# Fitting a minibinder to a Paenibacillus RCK domain protein

This site on an RCK N-terminal domain-containing protein from Paenibacillus poses a mixed chemical problem. Its helices expose nonpolar side chains among polar ones, while the neighboring loops offer aromatic rings and backbone groups. A binder has to cover the greasy surface without leaving buried polar atoms short of partners.

Target sequence: MEDDVILVIAPNEDGRKFVNQLIYNKKSFAVLTNSRTEELDYLEMGAKHVVRIDTYMTKKWIVPHVAVGRIYIFESSLNLSCRYLQICRPWTTREIYIITRYSSPRGVYRGMGADHVIYTKNGDVGFLLEK

Starting minibinder, 80 residues: MKKLKYYKNFEEDFKYLIEVVKENWDKFDPKARKEAEKVIEKFEKTGEATEKGMVVLLSILFNYGVDISFNDEEERRRRQ

Structure prediction before any mutation:
């Protein structure tokens, strides 16, 4: 329960705010990214664990050796967000959230493995941490 | 509309994914080709882009490592 690690895909400002909240609340988490620039930015921000992957490799991705808990994917493009869902789905038995500001095609995200698609007007989903 | 941004490119993305599937046909095994054919034929018959069809197209392309990032400028820059 408390041994698992929150995983965050945060390619936008809403995700950055969420990561700041994770840092402030001293949560155990890692940031997953496909961008070297993003990787460096999150490390500078104070995230202790930032993992960079190539989201379009044909090879099997390395299964994390840590227990992955809840996963929060802040929506970028439909294609990239769905790719992250496909990659991450087998890594956890916990809930996977898609966080979006749009009227996104929920059925696509759910069909690709998301448990929840959370619409936010202002990008603030800090309430998800207060359970 | 002023309070929500609707995902306005769904049909365009669907058509694009069909073209990418066709362009990469040689990479897919017979089972994947059969699934893709069902989706493509239904779209050609009805003109309707569907979420179920989108899931099929994306799943096939991702499973065979087809890089679709080149049509997403932000994603392309982020990968480099």
């Amino acid at each position: 329960m408390e041994d698992d690690v929150i995983l965050v895909i945060a390619p936008n400002e809403d995700g950055r705010k969420f990561v700041n909240q994770l840092i402030y609340n001293k949560k155990s988490f890692a940031v997953l990214t496909n961008s070297r620039t993003e990787e460096l930015d999150y490390l500078e921000m104070g995230a202790k664990h930032v993992v960079r992957i190539d989201t379009y490799m044909t090879k099997k991705w390395i299964v994390p050796h840590v227990a992955v808990g809840r996963i929060y994917i802040f929506e970028s493009s439909l294609n990239l967000s769905c790719r992250y869902l496909q990659i991450c789905r087998p890594w956890t038995t916990r809930e996977i959230y898609i966080i979006t500001r749009y009227s996104s095609p929920r059925g696509v995200y759910r069909g690709m493995g998301a448990d929840h698609v959370i619409y936010t007007k202002n990008g603030d989903v800090g309430f998800l941490l207060e359970k | 509309m002023k309070k929500l941004k609707y995902y306005k490119n769904f049909e365009e993305d669907f058509k694009y994914l069909i073209e990418v599937v066709k362009e990469n046909w040689d990479k897919f095994d017979p089972k994947a080709r059969k699934e893709a054919e069902k989706v493509i034929e239904k779209f050609e018959k009805t003109g309707e882009a569907t979420e179920k069809g989108m899931v099929v197209l994306l799943s096939i392309l991702f499973n065979y490592g087809v890089d679709i990032s080149f049509n997403d400028e932000e994603e392309r820059r982020r990968r480099q």

All structures here are predicted, and each outcome reflects a computed score for the interface, not a measurement. Every mutant is built on the best design so far and compared with it.

## K5P, L58A and F62Y

Binder K5 lies against target Y102 and pairs backbones with S103. In helix 3, L58 touches target C82, while F62 covers target C82, R83, Q86 and M112. The mutant is far inferior by the score. No reliable binding arrangement emerges, so lost nonpolar bulk at position 58 is only one possible cause.

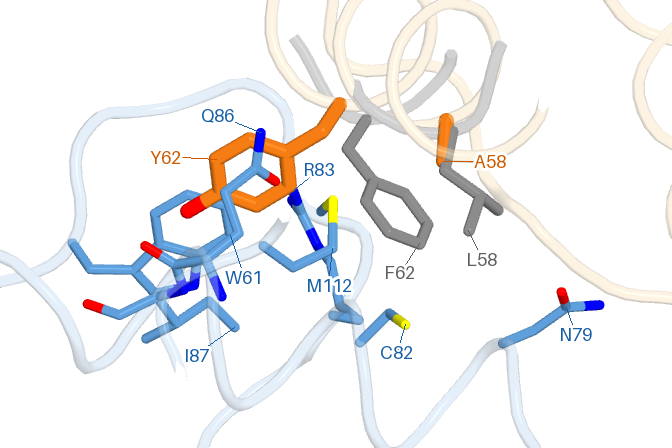
F62Y and L58A, with old side chains gray, new ones orange, and target residues including C82, R83 and M112 blue. Here and below, any dashes link polar atoms that lie close in one sampled model; the text goes by what most predictions agree on, which may be fewer bonds.

## E75M and R79L

In binder helix 4, E75 rests on target L80, and R79 contacts target Y56 and forms a salt bridge with D54. This pair is superior by the score and is carried forward. M75 only grazes target N79, and L79 has no lasting partner. Removing a charge beside a leucine may help, but the new contacts do not explain the gain.

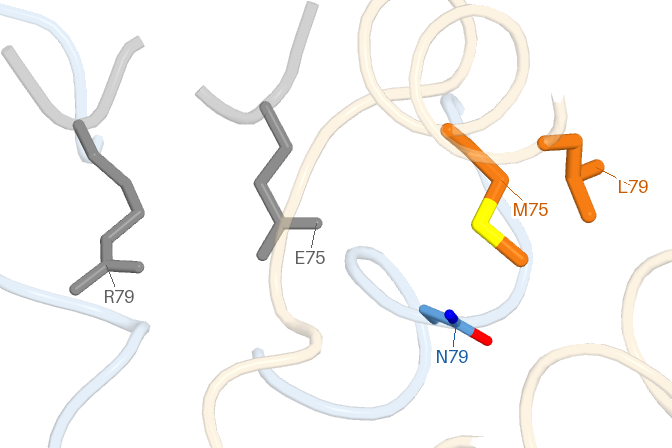
E75M and R79L, shown with target N79.

## L4Y and Y7D

In the binder's N-terminal loop, L4 brushes target S103 and Y7 lies on target S104 and P105. By the score, the mutant is inferior. Neither new residue holds a contact, and the binder shifts: its E51 gains a hydrogen bond to the target R106 backbone, while its N63 loses one to target Q86. Losing the ring against proline plausibly contributes.

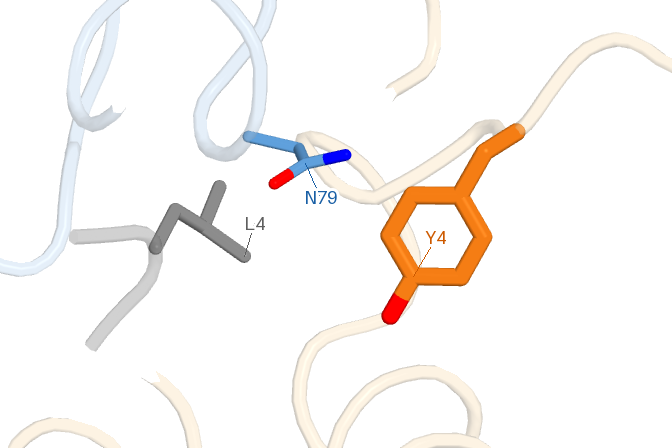
L4Y, shown with target N79.

## K5P, V55I and N71V

Binder loop residues K5 and N71 lightly touch target S103 and S77, respectively, and V55 in helix 3 meets target V108 and G111. The result is far inferior by the score. P5 contacts target Y102 and hydrogen-bonds to S103, V71 skims target N79, and binder D72 gains a hydrogen bond to that asparagine. I55 keeps target V108 but loses G111, perhaps fitting less well, though the contacts hardly explain so large a drop.

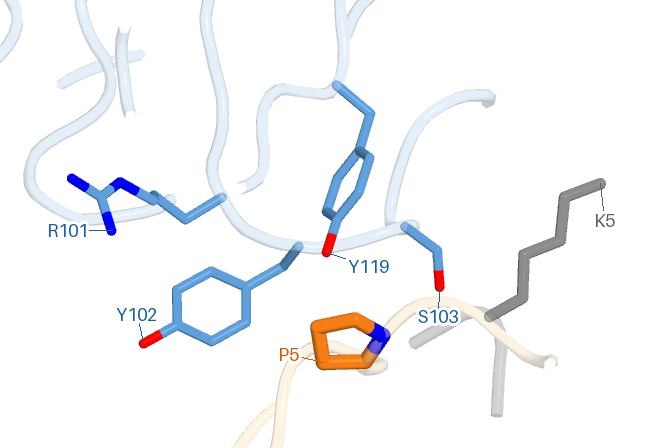
K5P, with target R101, Y102, S103 and Y119.

## D13M, Y16Q and D72N

In binder helix 1, D13 just reaches target L78 and Y16 has no regular partner. D72 in helix 4 sits against target S77. The score rates this mutant far inferior. Its placement on the target is uncertain, leaving the cause unresolved.

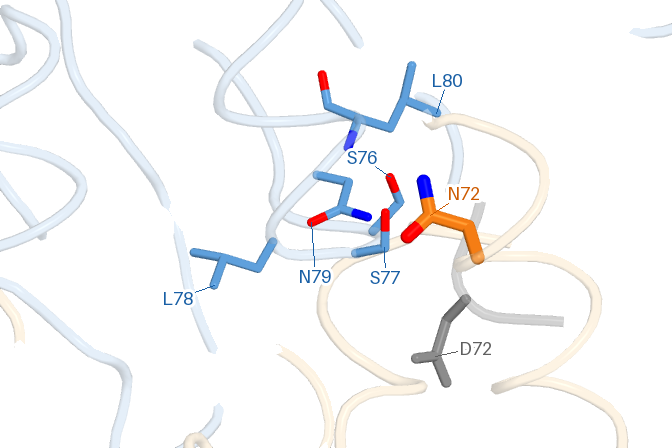
D72N, with target S77, L78 and N79.

## S69L and R76Y

Binder loop residue S69 hydrogen-bonds to the target T55 backbone and touches target R83, while R76 in helix 4 makes no consistent contact. Together the changes are far inferior by the score. L69 leans on target N79 and R83, and Y76 stays unengaged. Leucine has no hydroxyl to offer the backbone, which may account for part of the loss.

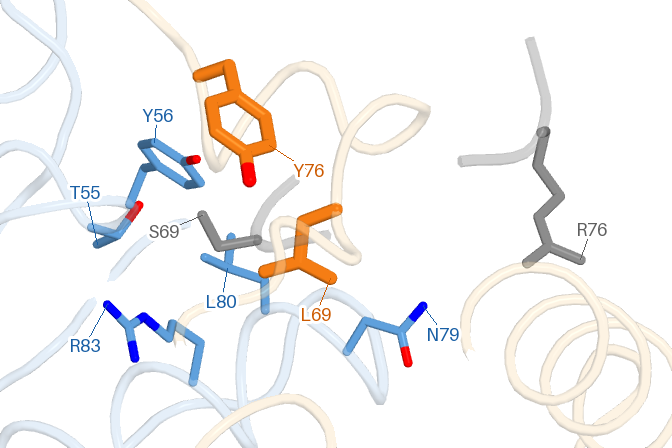
S69L and R76Y, with target T55, N79 and R83.

## E51Q, N63S and D67N

In binder helix 3, E51 contacts target P105, G107 and V108 and hydrogen-bonds to the G107 backbone, while N63 bonds to target Q86. Binder loop residue D67 rests on target Y56. This mutant is inferior by a wide margin on the score and cannot be placed with confidence. A neutral amide may suit the target backbone less than a carboxylate, although the other changes could matter equally.

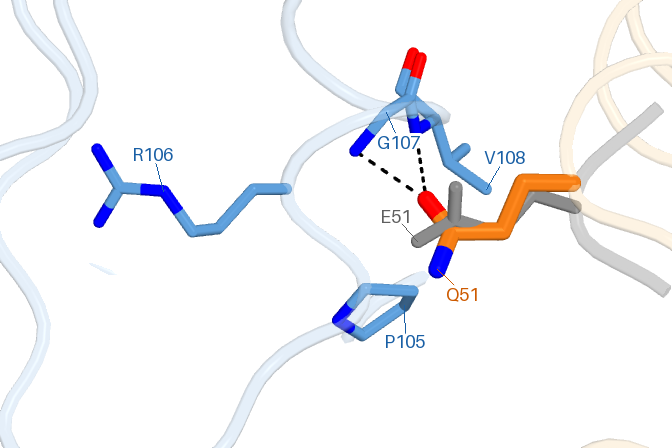
E51Q, with target P105, R106, G107 and V108.

## M1I and R76Y

Neither M1 at the binder's N-terminus nor R76 in helix 4 touches the target consistently. The mutant comes out inferior by the score. I1 grazes target K121 and Y76 grazes target T55, marginal contacts that offer no clear explanation.

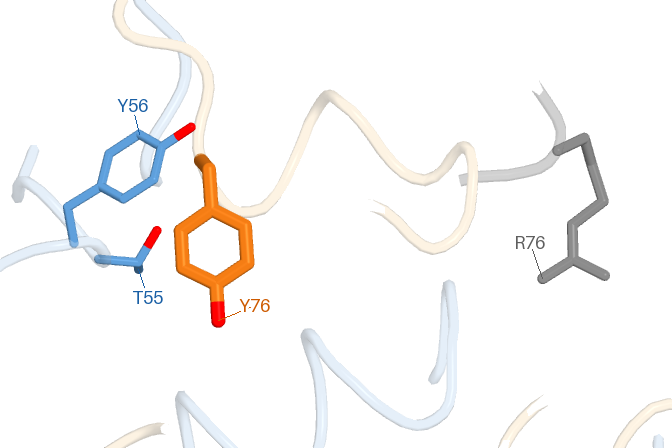
R76Y, with target T55 and Y56.

## Y6E, D67S and D72E

In the binder's loops, Y6 brushes target S103 and D67 lies on target Y56, while D72 in helix 4 meets target S77. By the score this combination is superior, and it becomes the best design so far. E6 skims target Y102 and S103, S67 skims target Y56, and E72 has no stable contact.

Elsewhere, binder L4 gains target K121, binder F70 gains target T55, and the binder S69 backbone hydrogen-bonds to target N79, although binder N63 loses its bond to target Q86. The benefit may therefore come indirectly, from how the loops settle.

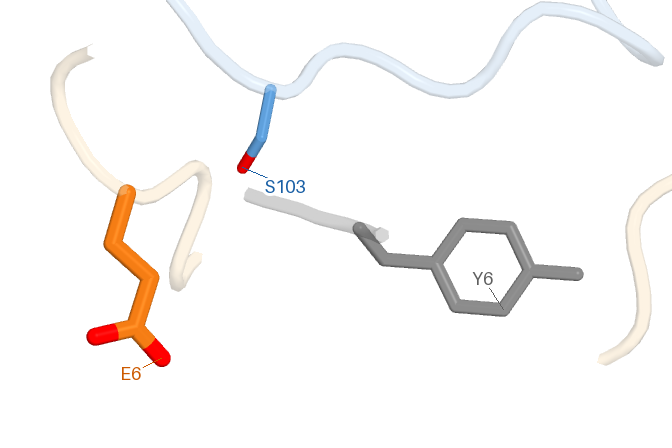
Y6E, shown with target S103.

## F10Y, E51D and L58F

F10 in binder helix 1 touches target P105 and V108. In helix 3, E51 contacts the same pair and bonds to the target G107 backbone, while L58 meets target C82 and M112. The mutant is superior by the score, and all three changes are kept.

F58 spans target L78, N79, C82, V108 and M112. The shorter D51 preserves the backbone hydrogen bond, Y10 retains only target P105, and binder L4 lets go of target K121. Fuller coverage of the nonpolar patch by the phenyl ring is a likely reason, but no mutant isolates it.

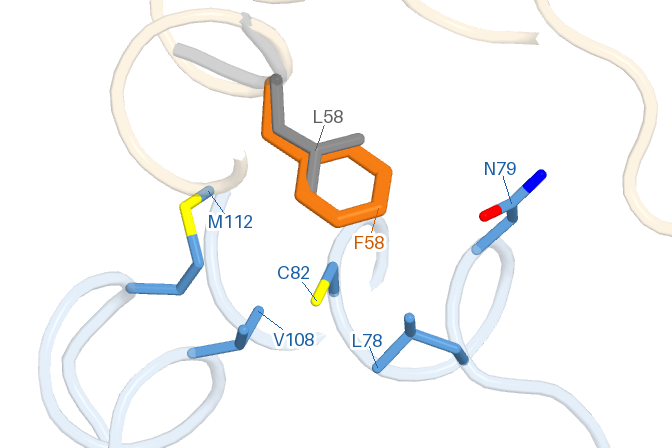
L58F, with target L78, N79, C82, V108 and M112.

## K5L, D51E and G65E

Binder K5 now pairs backbones with target R101 and S103 and touches Y102. Binder D51 bonds to target G107, and loop residue G65 just reaches target T58. The changes prove far inferior by the score. L5 and E51 preserve those hydrogen bonds, and E65 contacts target T58 and K59. The contacts leave the drop unexplained, though the loop might need glycine's flexibility.

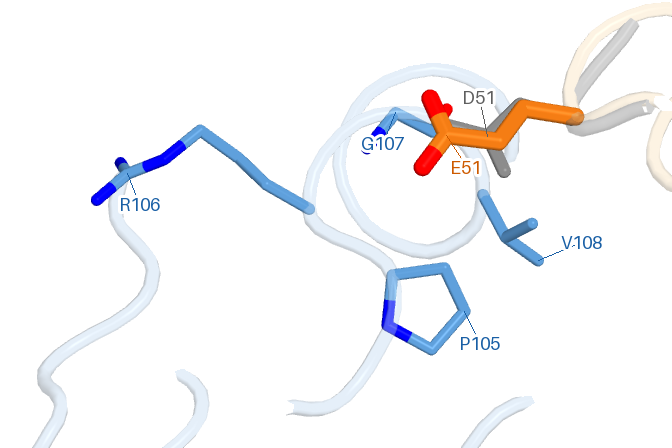
D51E, with target P105, R106, G107 and V108.

## K5V and M54H

Binder K5 runs alongside target R101, Y102 and S103, and M54 in helix 3 rests on target L78 and V108. The score marks this mutant as inferior. Both replacements keep the same partners. Possibly the polar, rigid histidine suits those aliphatic neighbors less than methionine does, or lysine's charge is missed on this net acidic target.

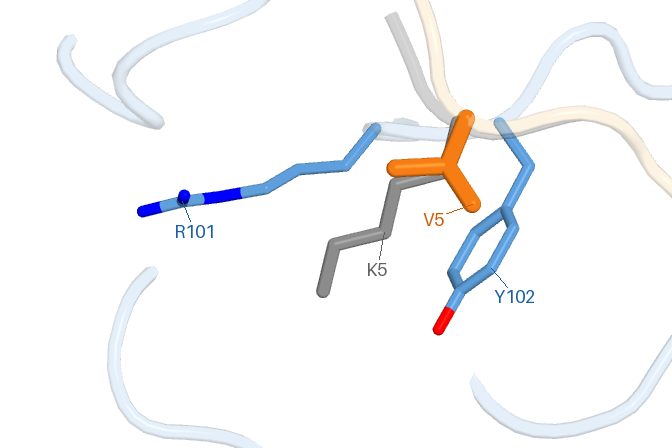
K5V, with target R101 and Y102.

## L4F, F62V and F70W

Binder loop residue L4 touches target R101, Y102, S103 and Y119. F62 in helix 3 covers target C82, R83, Q86 and M112, and F70 in the following loop meets target T55, Y56, N79, L80 and R83. The mutant is far inferior by the score, with no dependable bound structure. Larger rings may crowd positions 4 and 70, while valine may leave a gap at 62.

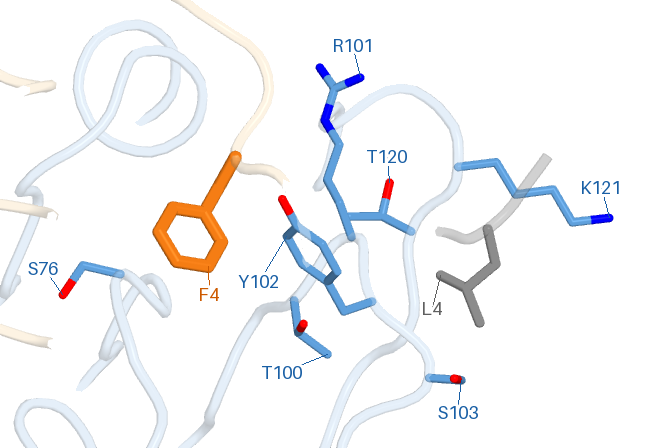
L4F, with target R101, Y102, S103 and K121.

## K5R, S59T and F62W

Binder K5 pairs with the target R101 and S103 backbone. In helix 3, S59 lightly touches target M112, which binder F62 covers along with target C82, R83 and Q86. By the score, this set is far inferior. The prediction settles on no convincing arrangement, so crowding by the bulkier tryptophan remains a guess.

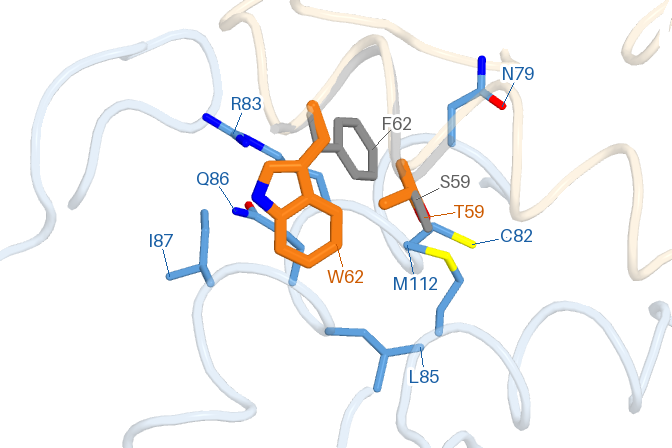
F62W and S59T, with target C82, R83, Q86 and M112.

## L4P, Y7F and Y10K

Binder L4 lies against target R101 to S103 and Y119. Binder Y7 contacts target L78, Y102, S104 and P105, and its backbone bonds to target S103. Y10 in helix 1 also rests on target P105. The mutant ranks far inferior by the score, and its position is uncertain. Proline could distort the binder loop, and lysine removes a ring from the target proline.

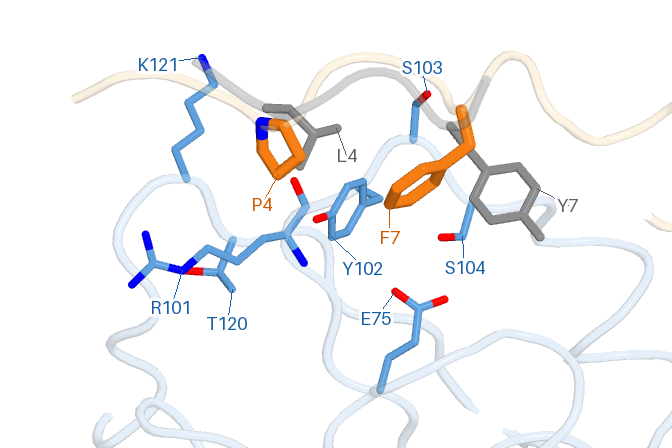
Y7F and L4P, with target R101, Y102, S103 and S104.

## K2S, F62Y and M75F

Near the binder's N-terminus, K2 touches target K121. F62 in helix 3 covers target C82, R83, Q86 and M112, and M75 in helix 4 meets target N79. The outcome is far inferior by the score. S2 scarcely reaches its partner, and F75 disengages. Y62 keeps the ring contacts and adds hydrogen bonds to target N79, while the binder S69 backbone loses its own bond there. The added hydroxyl may thus displace an existing interaction.

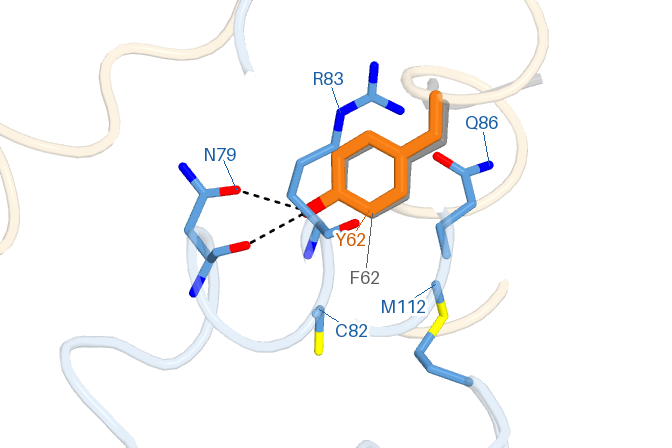
F62Y, with target N79, C82, R83, Q86 and M112.

## The resulting design and what the target wants

The best design overall carries Y6E, F10Y, E51D, L58F, D67S, D72E, E75M and R79L. It is far superior to the start by the score, and its interface is predicted with confidence.

Final sequence: MKKLKEYKNYEEDFKYLIEVVKENWDKFDPKARKEAEKVIEKFEKTGEATDKGMVVLFSILFNYGVSISFNEEEMRRRLQ

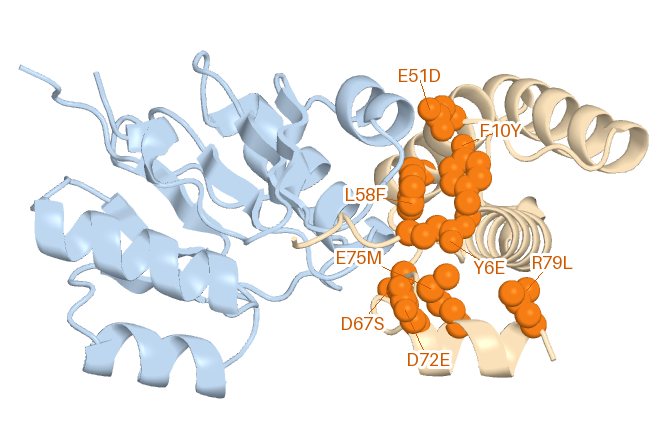
The whole final complex, with the target pale blue, the binder pale orange, and side chains that differ from the start as orange spheres.

The predictions favor a nonpolar face on binder helix 3, with M54, V55, F58 and F62 covering target L78, C82, V108 and M112. At its edge, they favor a short acidic residue at binder position 51 that bonds to the target G107 backbone.

Two binder loops extend this core. In one, L4 and Y7, helped by the ring at position 10, lie along target R101 to P105, while K5 supplies backbone pairing. In the other, a small S69 bonds through its backbone to target N79, and F70 spreads from target T55 and Y56 to R83. Uncharged, aliphatic residues are favored together at binder positions 75 and 79, for unclear reasons.

The predictions argue against resizing binder F62 or adding a hydroxyl to it, replacing L4, K5 or Y7, and placing histidine at 54, leucine at 69 or tyrosine at 76. Because every mutant combines changes, these preferences are inferences. Extra hydrogen bonds alone do not ensure stronger predicted binding, so a new contact should be weighed against what it displaces.